# Minibinder variants against glutathione S-transferase

The target was a glutathione S-transferase, a member of an enzyme family known for conjugating glutathione to electrophilic compounds. Its binding site combined a largely nonpolar helical surface with neighbouring polar loops and several arginines.

Target sequence: MSPNLTLWGRANSANVQKTLWALEELGLPYTHKLVGGAYGGLDEPGYRAMNPNGLVPTLQDGEMTVWESHATLRYLAASYGENTLWPADPRERALVDQWTDWTATTFQPGWIAVFWLLVRTPPEQRDEKAIAAALARTVAALRILDANLAERDYVAGDKLSYADIAAGVALYRWFTMEIDRPAMPGVENWYRRLQERPAFRKAVMVSYDELAGRSAF

Starting sequence of the 65-residue helical minibinder: MSEDRIIQILFMMQAVGINPELVEDLSEAMEKSPMLKEIVSGLSPEEQRELLEAAKNFRRWIYDV

Folding the sequences together gives this model.
Amino acid sequence: MSPNLTLWGRANSANVQKTLWALEELGLPYTHKLVGGAYGGLDEPGYRAMNPNGLVPTLQDGEMTVWESHATLRYLAASYGENTLWPADPRERALVDQWTDWTATTFQPGWIAVFWLLVRTPPEQRDEKAIAAALARTVAALRILDANLAERDYVAGDKLSYADIAAGVALYRWFTMEIDRPAMPGVENWYRRLQERPAFRKAVMVSYDELAGRSAF
Amino acid sequence: MSEDRIIQILFMMQAVGINPELVEDLSEAMEKSPMLKEIVSGLSPEEQRELLEAAKNFRRWIYDV
């Protein structure tokens, strides 16, 4: 089936970056339409008809529309990424899914709290105890990931999968934020490997300076 | 209470493993975190109600990253 892909969402949204990274890894043609943040448009009736939550990303493929960033990853992998992002074996795929879902429930809530409390909060309003608590939670999640990556090149095995995309979007921000990072060799090696990928550099290594000190929504 | 302060408190709750959208009262937050106990104890009943009401829409800030 020929793709007819449109990605909706501002390029400096971490969740949009997941979908953009997958599109780039798969070499798929797509149209990127900017909405959300300074671009607005999330409350328009036409947008809400596609995504009832008024959030980003939203992915269209012809008449098909998908929201939830991790759902877009699974859709793209299953449709266009067989033997790359999509393991054909359900047993292998379950391991990809466990890390993908773990990211949504455990890892991402931690690191986005750090990003909000530190980066998105003006310096004079920052609560250092709150930032420290968010960092501790994020570090706990990263240690689980670090131990796993001591034994393998990618989150779920020897090849990039959509689990790496779901979790890996955090790494550019984690390693560039002004924080006191503990040493985590597995995660550090994984980040170096990801930086060698043109798709990661294009989709994820994007400035978030525009978001600094901005709590408005 | 200012919107910025509300957002900070909600992310403090998330940092200690509480989903703000599911919280019915602030007792769990106060039990899990001495920091949150101090903050919440300083809020008026009206401010506490305002915080809980804002918590229902917390996902919008999670997704605006």

No experiments were involved; all structures and binding effects were predicted by computation.

The site included target residues P109, I112, A113, W116 and L117, an alanine-rich stretch at A130, A133 and A134, and the basic residues R10, R120, R137 and R173. The binder approached mainly through helix 1, helix 4 and its C-terminal tail. Each round introduced one or more mutations into the template, meaning the best design up to that point, and was judged against it.

## Round 1: F11I

The predicted verdict on F11I in the binder was worsened binding. In the template, F11 on helix 1 lay against target residues I112, A113, W116 and L117, whereas the isoleucine could not be placed reliably. Isoleucine is also hydrophobic, but its smaller, β-branched side chain probably covered this patch less well than a flat ring. F11 was retained.

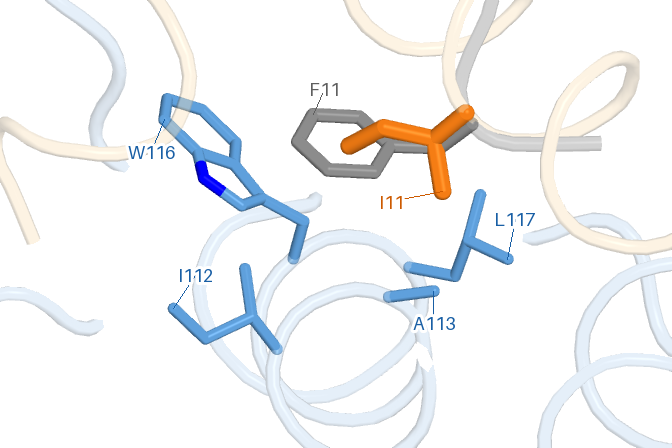
F11I, with the old side chain in gray, the new one in orange and target residues I112, A113, W116 and L117 in blue. Each close-up shows one of several predicted models, with close polar atoms joined by dashes; some don't hold up in repeat predictions, and the text doesn't count them.

## Round 2: F11Y

Against the template, the F11Y variant lost on predicted affinity. Tyrosine kept the aromatic ring, yet its position on the target was uncertain. Its hydroxyl may have been hard to accommodate among the nonpolar side chains that surrounded F11. The mutation was dropped.

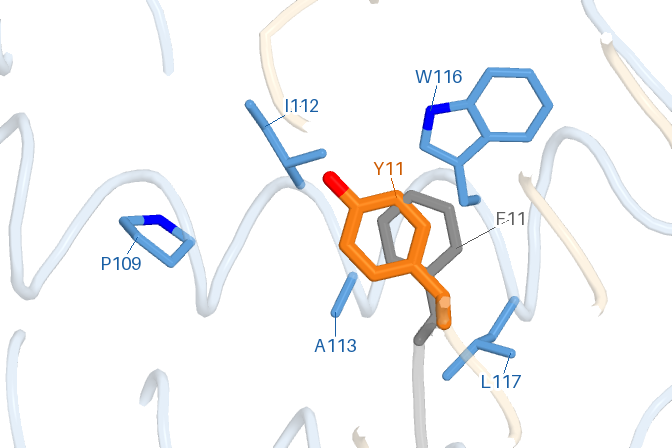
F11Y beside target residues P109, I112, A113, W116 and L117.

## Round 3: F11L

Model output for F11L indicated impaired binding to the target. No dependable placement emerged for leucine on the patch that F11 had covered. Because leucine is not β-branched, branching alone could not account for the losses here, and the patch appeared to prefer a wholly nonpolar aromatic ring. The starting design remained the template.

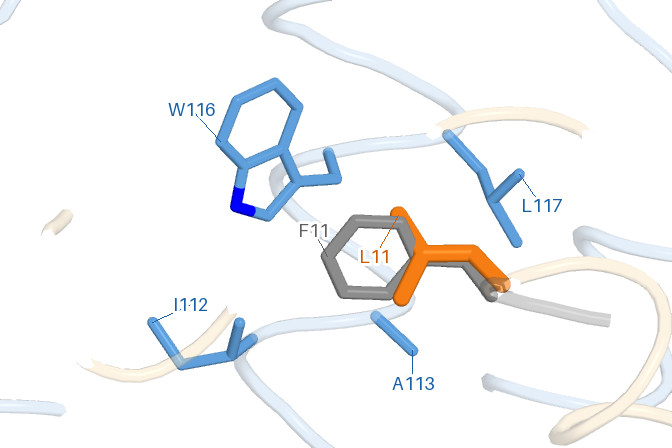
F11L with target residues I112, A113, W116 and L117.

## Round 4: Y63S

The computed binding outlook for Y63S was positive. Near the end of binder helix 4, both the tyrosine and the serine rested against target L55, so the contacts did not explain the gain. A small polar side chain may simply have fitted more easily beside this target loop. Y63S was carried forward.

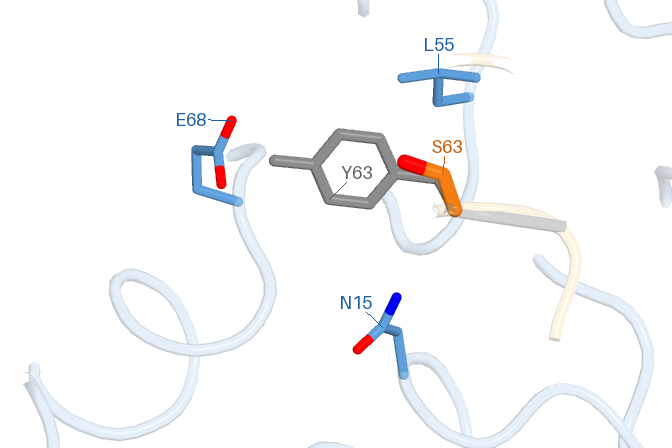
Y63S near target residues N15, L55 and E68.

## Round 5: Q14R

Q14R was assessed as a large loss in predicted binding. On binder helix 1, Q14 had touched target P109 and hydrogen-bonded to its backbone, while its own backbone bonded to target R137. Arginine still touched P109 but lost the hydrogen bonds and brought a positive charge close to R137. Binder R60 also met target L55 and came near another like charge, target R48. Repulsion and lost hydrogen bonding probably both contributed, and Q14 was kept.

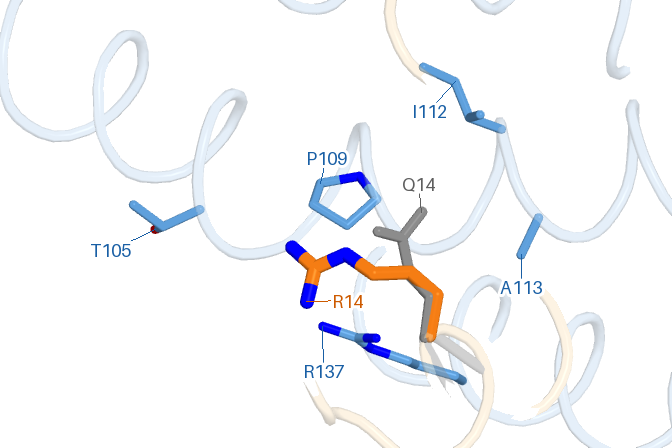
Q14R among target residues T105, P109, I112, A113 and R137.

## Round 6: A15I

The modelled consequence of A15I was greatly strengthened binding. A15 on binder helix 1 had contacted target A133 and A134. Isoleucine kept those contacts, reached across to target A113 and gained a hydrogen bond from its backbone to target R137. The larger nonpolar side chain plausibly filled space left by the target's small alanines. Elsewhere, binder E3 gained a hydrogen bond to target S215, and binder R5 a salt bridge with target D127. A15I joined Y63S in the template.

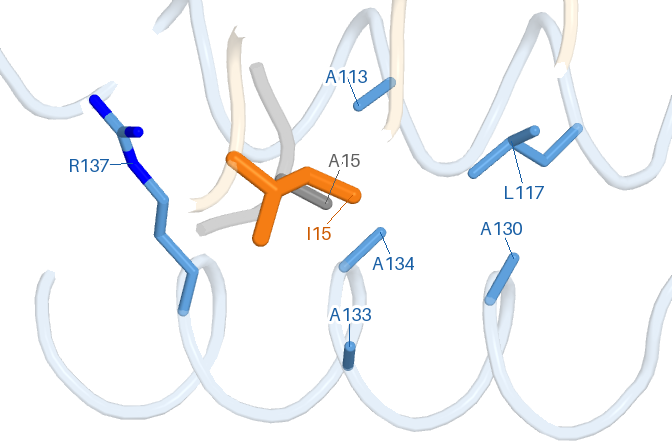
A15I with target residues A113, A133, A134 and R137.

## Round 7: Q14T

For Q14T in the binder, the computed verdict was that binding worsened. Threonine preserved the backbone hydrogen bond to target R137 but no longer engaged target P109. The neighbouring binder residue I15 also lost its contact with target A113 and its bond to R137. A short, partly polar side chain seemed to offer nothing in place of glutamine's hold on P109. The template was unchanged.

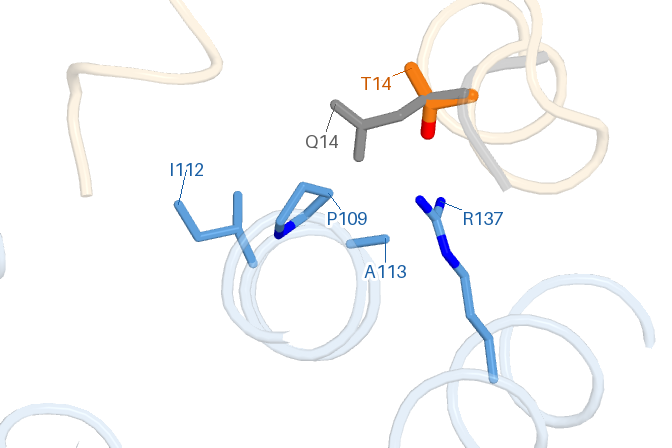
Q14T facing target residues P109, I112, A113 and R137.

## Round 8: M12R

The M12R variant lost heavily to the template on predicted affinity. M12 on binder helix 1 had lain against target D127 and A130. Arginine kept the A130 contact and formed a salt bridge with D127, but binder R5 lost its own bridge to that residue. Hydrogen bonds from binder E3 to target S215 and from binder Q14 to the target P109 backbone also disappeared. The new ion pair apparently displaced an existing one and unsettled the helix's other contacts, and M12 was retained.

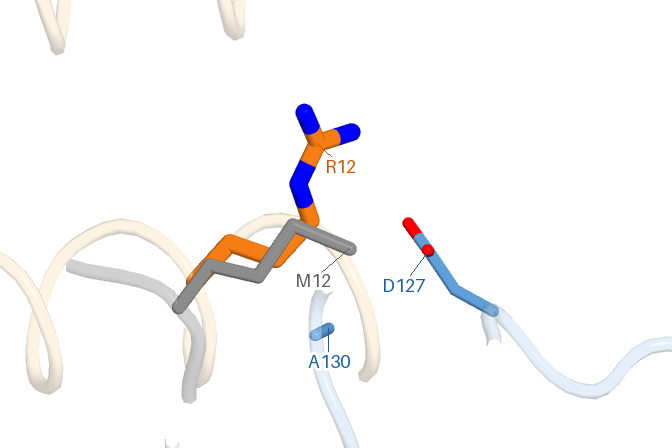
M12R next to target residues D127 and A130.

## Round 9: M12F, Q14R and W61Y

For M12F, Q14R and W61Y together, the model returned severely impaired binding. F12 exchanged methionine's contact with target D127 for one with A133. R14 gave up glutamine's interactions and only grazed target R137. On helix 4, Y61 kept the tryptophan's interactions with target W116 and added target F217, which binder R60 and D64 also reached. Binder E3, R59 and I62 lost interactions with target S215, N53 and I112, respectively. Q14R had been harmful alone and was a plausible contributor, but the effects could not be separated. None of the mutations was kept.

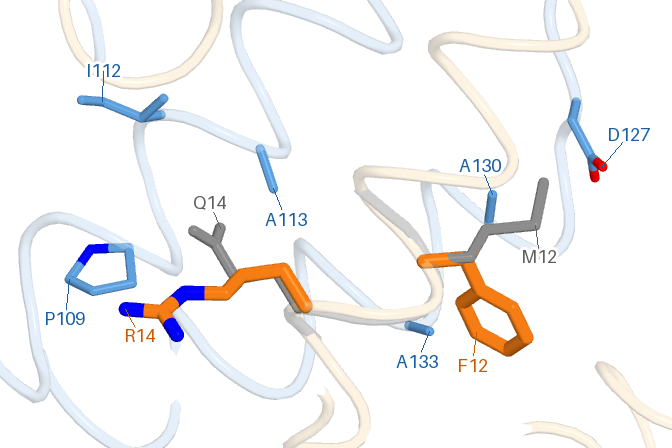
Q14R and M12F with target residues P109, I112, A113, D127, A130 and A133.

## Round 10: R5A

The predicted binding outlook for R5A was strongly negative. R5, early in binder helix 1, had formed a salt bridge with target D127, whereas alanine made no lasting contact with the target. No other contact changed, suggesting that the ion pair mattered in this template. R5 stayed in place.

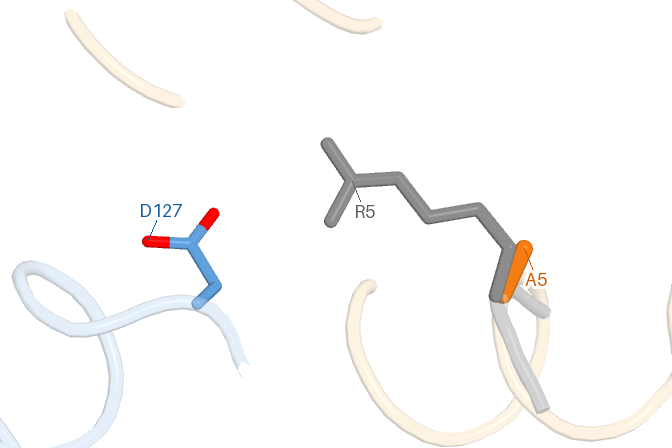
R5A opposite target residue D127.

## Round 11: D4N, R59P and V65M

The combination of D4N, R59P and V65M was judged a large loss in computed binding. On helix 1, N4 kept the hydrogen bond to target S215 and added one to target Q125. In the tail, M65 extended valine's contacts with target I112 and F115 to W116. On helix 4, however, P59 lost the arginine's hydrogen bond to target N53 and scarcely reached target L55. Binder W61 lost its backbone bond to W116, and binder D64 lost its salt bridge with target R120 while gaining a backbone bond to target R10. Proline lacks a backbone NH and may have distorted helix 4, although no variant tested it alone. The set was discarded.

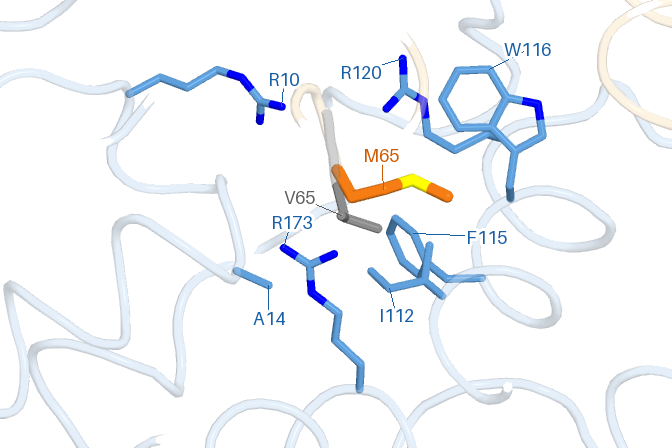
V65M among target residues R10, A14, I112, F115, W116, R120 and R173.

## Round 12: I15D

The expected consequence of I15D was greatly weakened binding. Aspartate formed a salt bridge with target R137 but gave up the isoleucine's contacts with target A113, A133 and A134. Binder Q14 and I62 also lost their packing against target P109 and I112, respectively. The ion pair probably could not repay the cost of placing a carboxylate beside a nonpolar surface, and the mutation was not adopted.

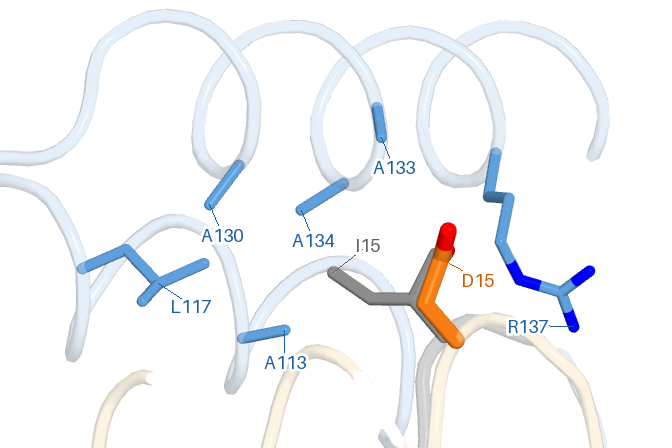
I15D beside target residues A113, A133, A134 and R137.

## Round 13: Q14V, I15A and I62F

The predicted verdict on Q14V, I15A and I62F together was improved binding. V14 lost glutamine's hydrogen bond to the target P109 backbone but sat against both P109 and A113, and its backbone still bonded to target R137. The restored A15 touched only target A133 and A134. On helix 4, F62 broadened the isoleucine's contact with target I112 to include Q108 and P109.

The gain came despite the loss of the bonds from binder E3 to target S215 and from binder R5 to target D127. Valine may have taken over coverage of A113 from I15 while the phenyl ring buried more surface, but no single mutation could be credited. All three were carried forward with Y63S, which undid A15I.

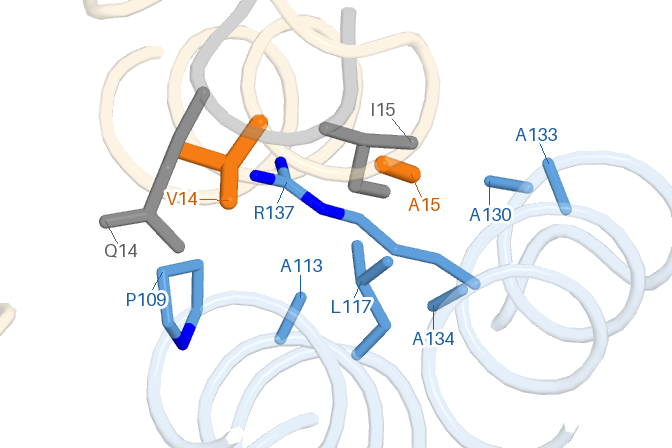
I15A and Q14V with target residues P109, A113, A133, A134 and R137.

## Round 14: I7W

Against the template, the I7W variant roughly tied on predicted affinity. I7 on binder helix 1 had contacted target W116. Tryptophan kept that contact, reached target T121 and S215, and hydrogen-bonded to S215. Binder Q8 shifted its hydrogen bond from the backbone of target Q125 to the side chain, and binder R60 no longer lay close to target R48. These apparently favorable changes did not explain the neutral result. I7 was retained.

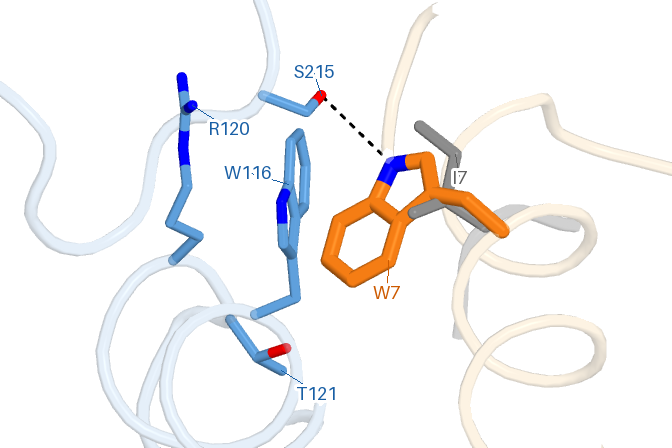
I7W near target residues W116, R120, T121 and S215.

## Round 15: F11M

Model output for F11M showed impaired binding to the target. Methionine maintained contact with target W116 and L117 but not with I112 or A113, and binder V65 lost contact with target W111. As the earlier substitutions had suggested, hydrophobicity alone seemed insufficient here, since the flexible chain covered only part of the patch spanned by the ring. The template kept F11.

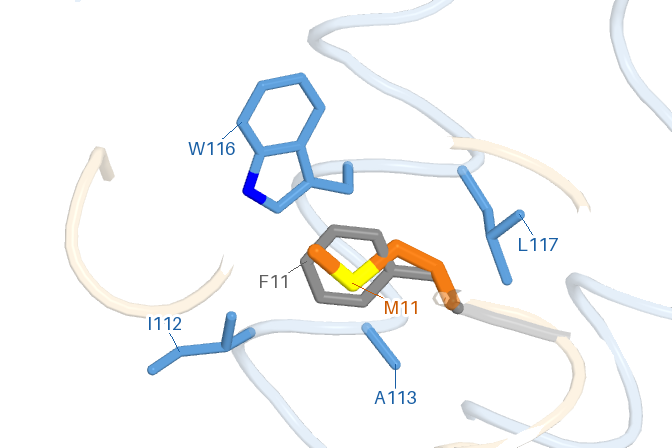
F11M facing target residues I112, A113, W116 and L117.

## Round 16: F62W

The computed binding outlook for F62W was strongly negative. Tryptophan met the same target residues as phenylalanine, namely Q108, P109 and I112, and binder V65 gained a contact with target A14. The contacts therefore did not account for the loss, though the bulkier indole may have fitted this surface poorly. F62 was kept.

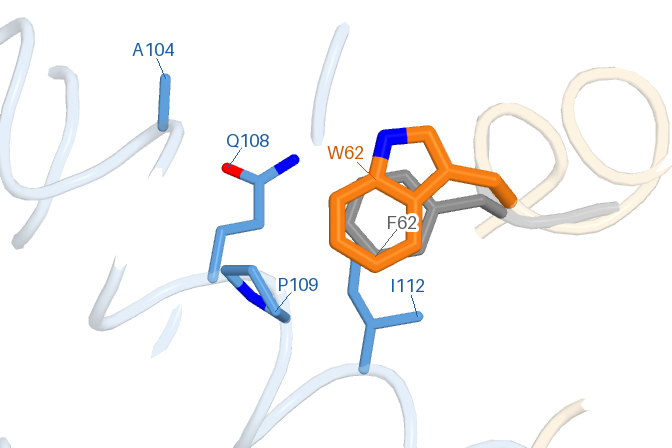
F62W with target residues A104, Q108, P109 and I112.

## Final design: Q14V, I62F and Y63S

The best design overall came from round 13. It differed from the start by Q14V, I62F and Y63S and was predicted to bind far better, with a confidently modelled interface.

Final sequence: MSEDRIIQILFMMVAVGINPELVEDLSEAMEKSPMLKEIVSGLSPEEQRELLEAAKNFRRWFSDV

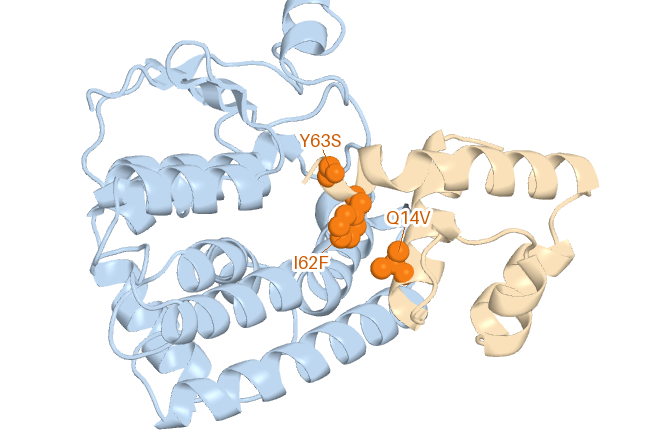
The final complex, with the target in pale blue, the binder in pale orange and the side chains that differ from the start as orange spheres.

## What the target wants from a binder

The predictions favored closely fitted nonpolar side chains along the target helix from P109 to L117. Binder position 11 was best served by phenylalanine, which outperformed isoleucine, leucine, methionine and tyrosine. Phenylalanine was also strongly preferred to tryptophan at position 62, and the best design paired it with valine at 14. Position 15 suited a nonpolar residue facing the target's alanines: isoleucine was much better than alanine alongside Q14, while alanine sufficed with V14 and F62. Serine was preferred to tyrosine at position 63, and position 7 accepted either isoleucine or tryptophan.

Around this core, the final model anchored binder W61 on target W116, paired binder D64 with target R10 and R120, and set binder V65 against target W111, I112 and F115, although none of these positions was varied alone. Binder R5 was strongly favored over alanine where it bridged to target D127, but the final design did without that bridge.

The predictions disfavored arginine at binder positions 12 and 14, threonine at 14, aspartate at 15 and, less certainly, proline within helix 4. New salt bridges at positions 12 and 15 came at the expense of existing contacts and accompanied much weaker predicted binding.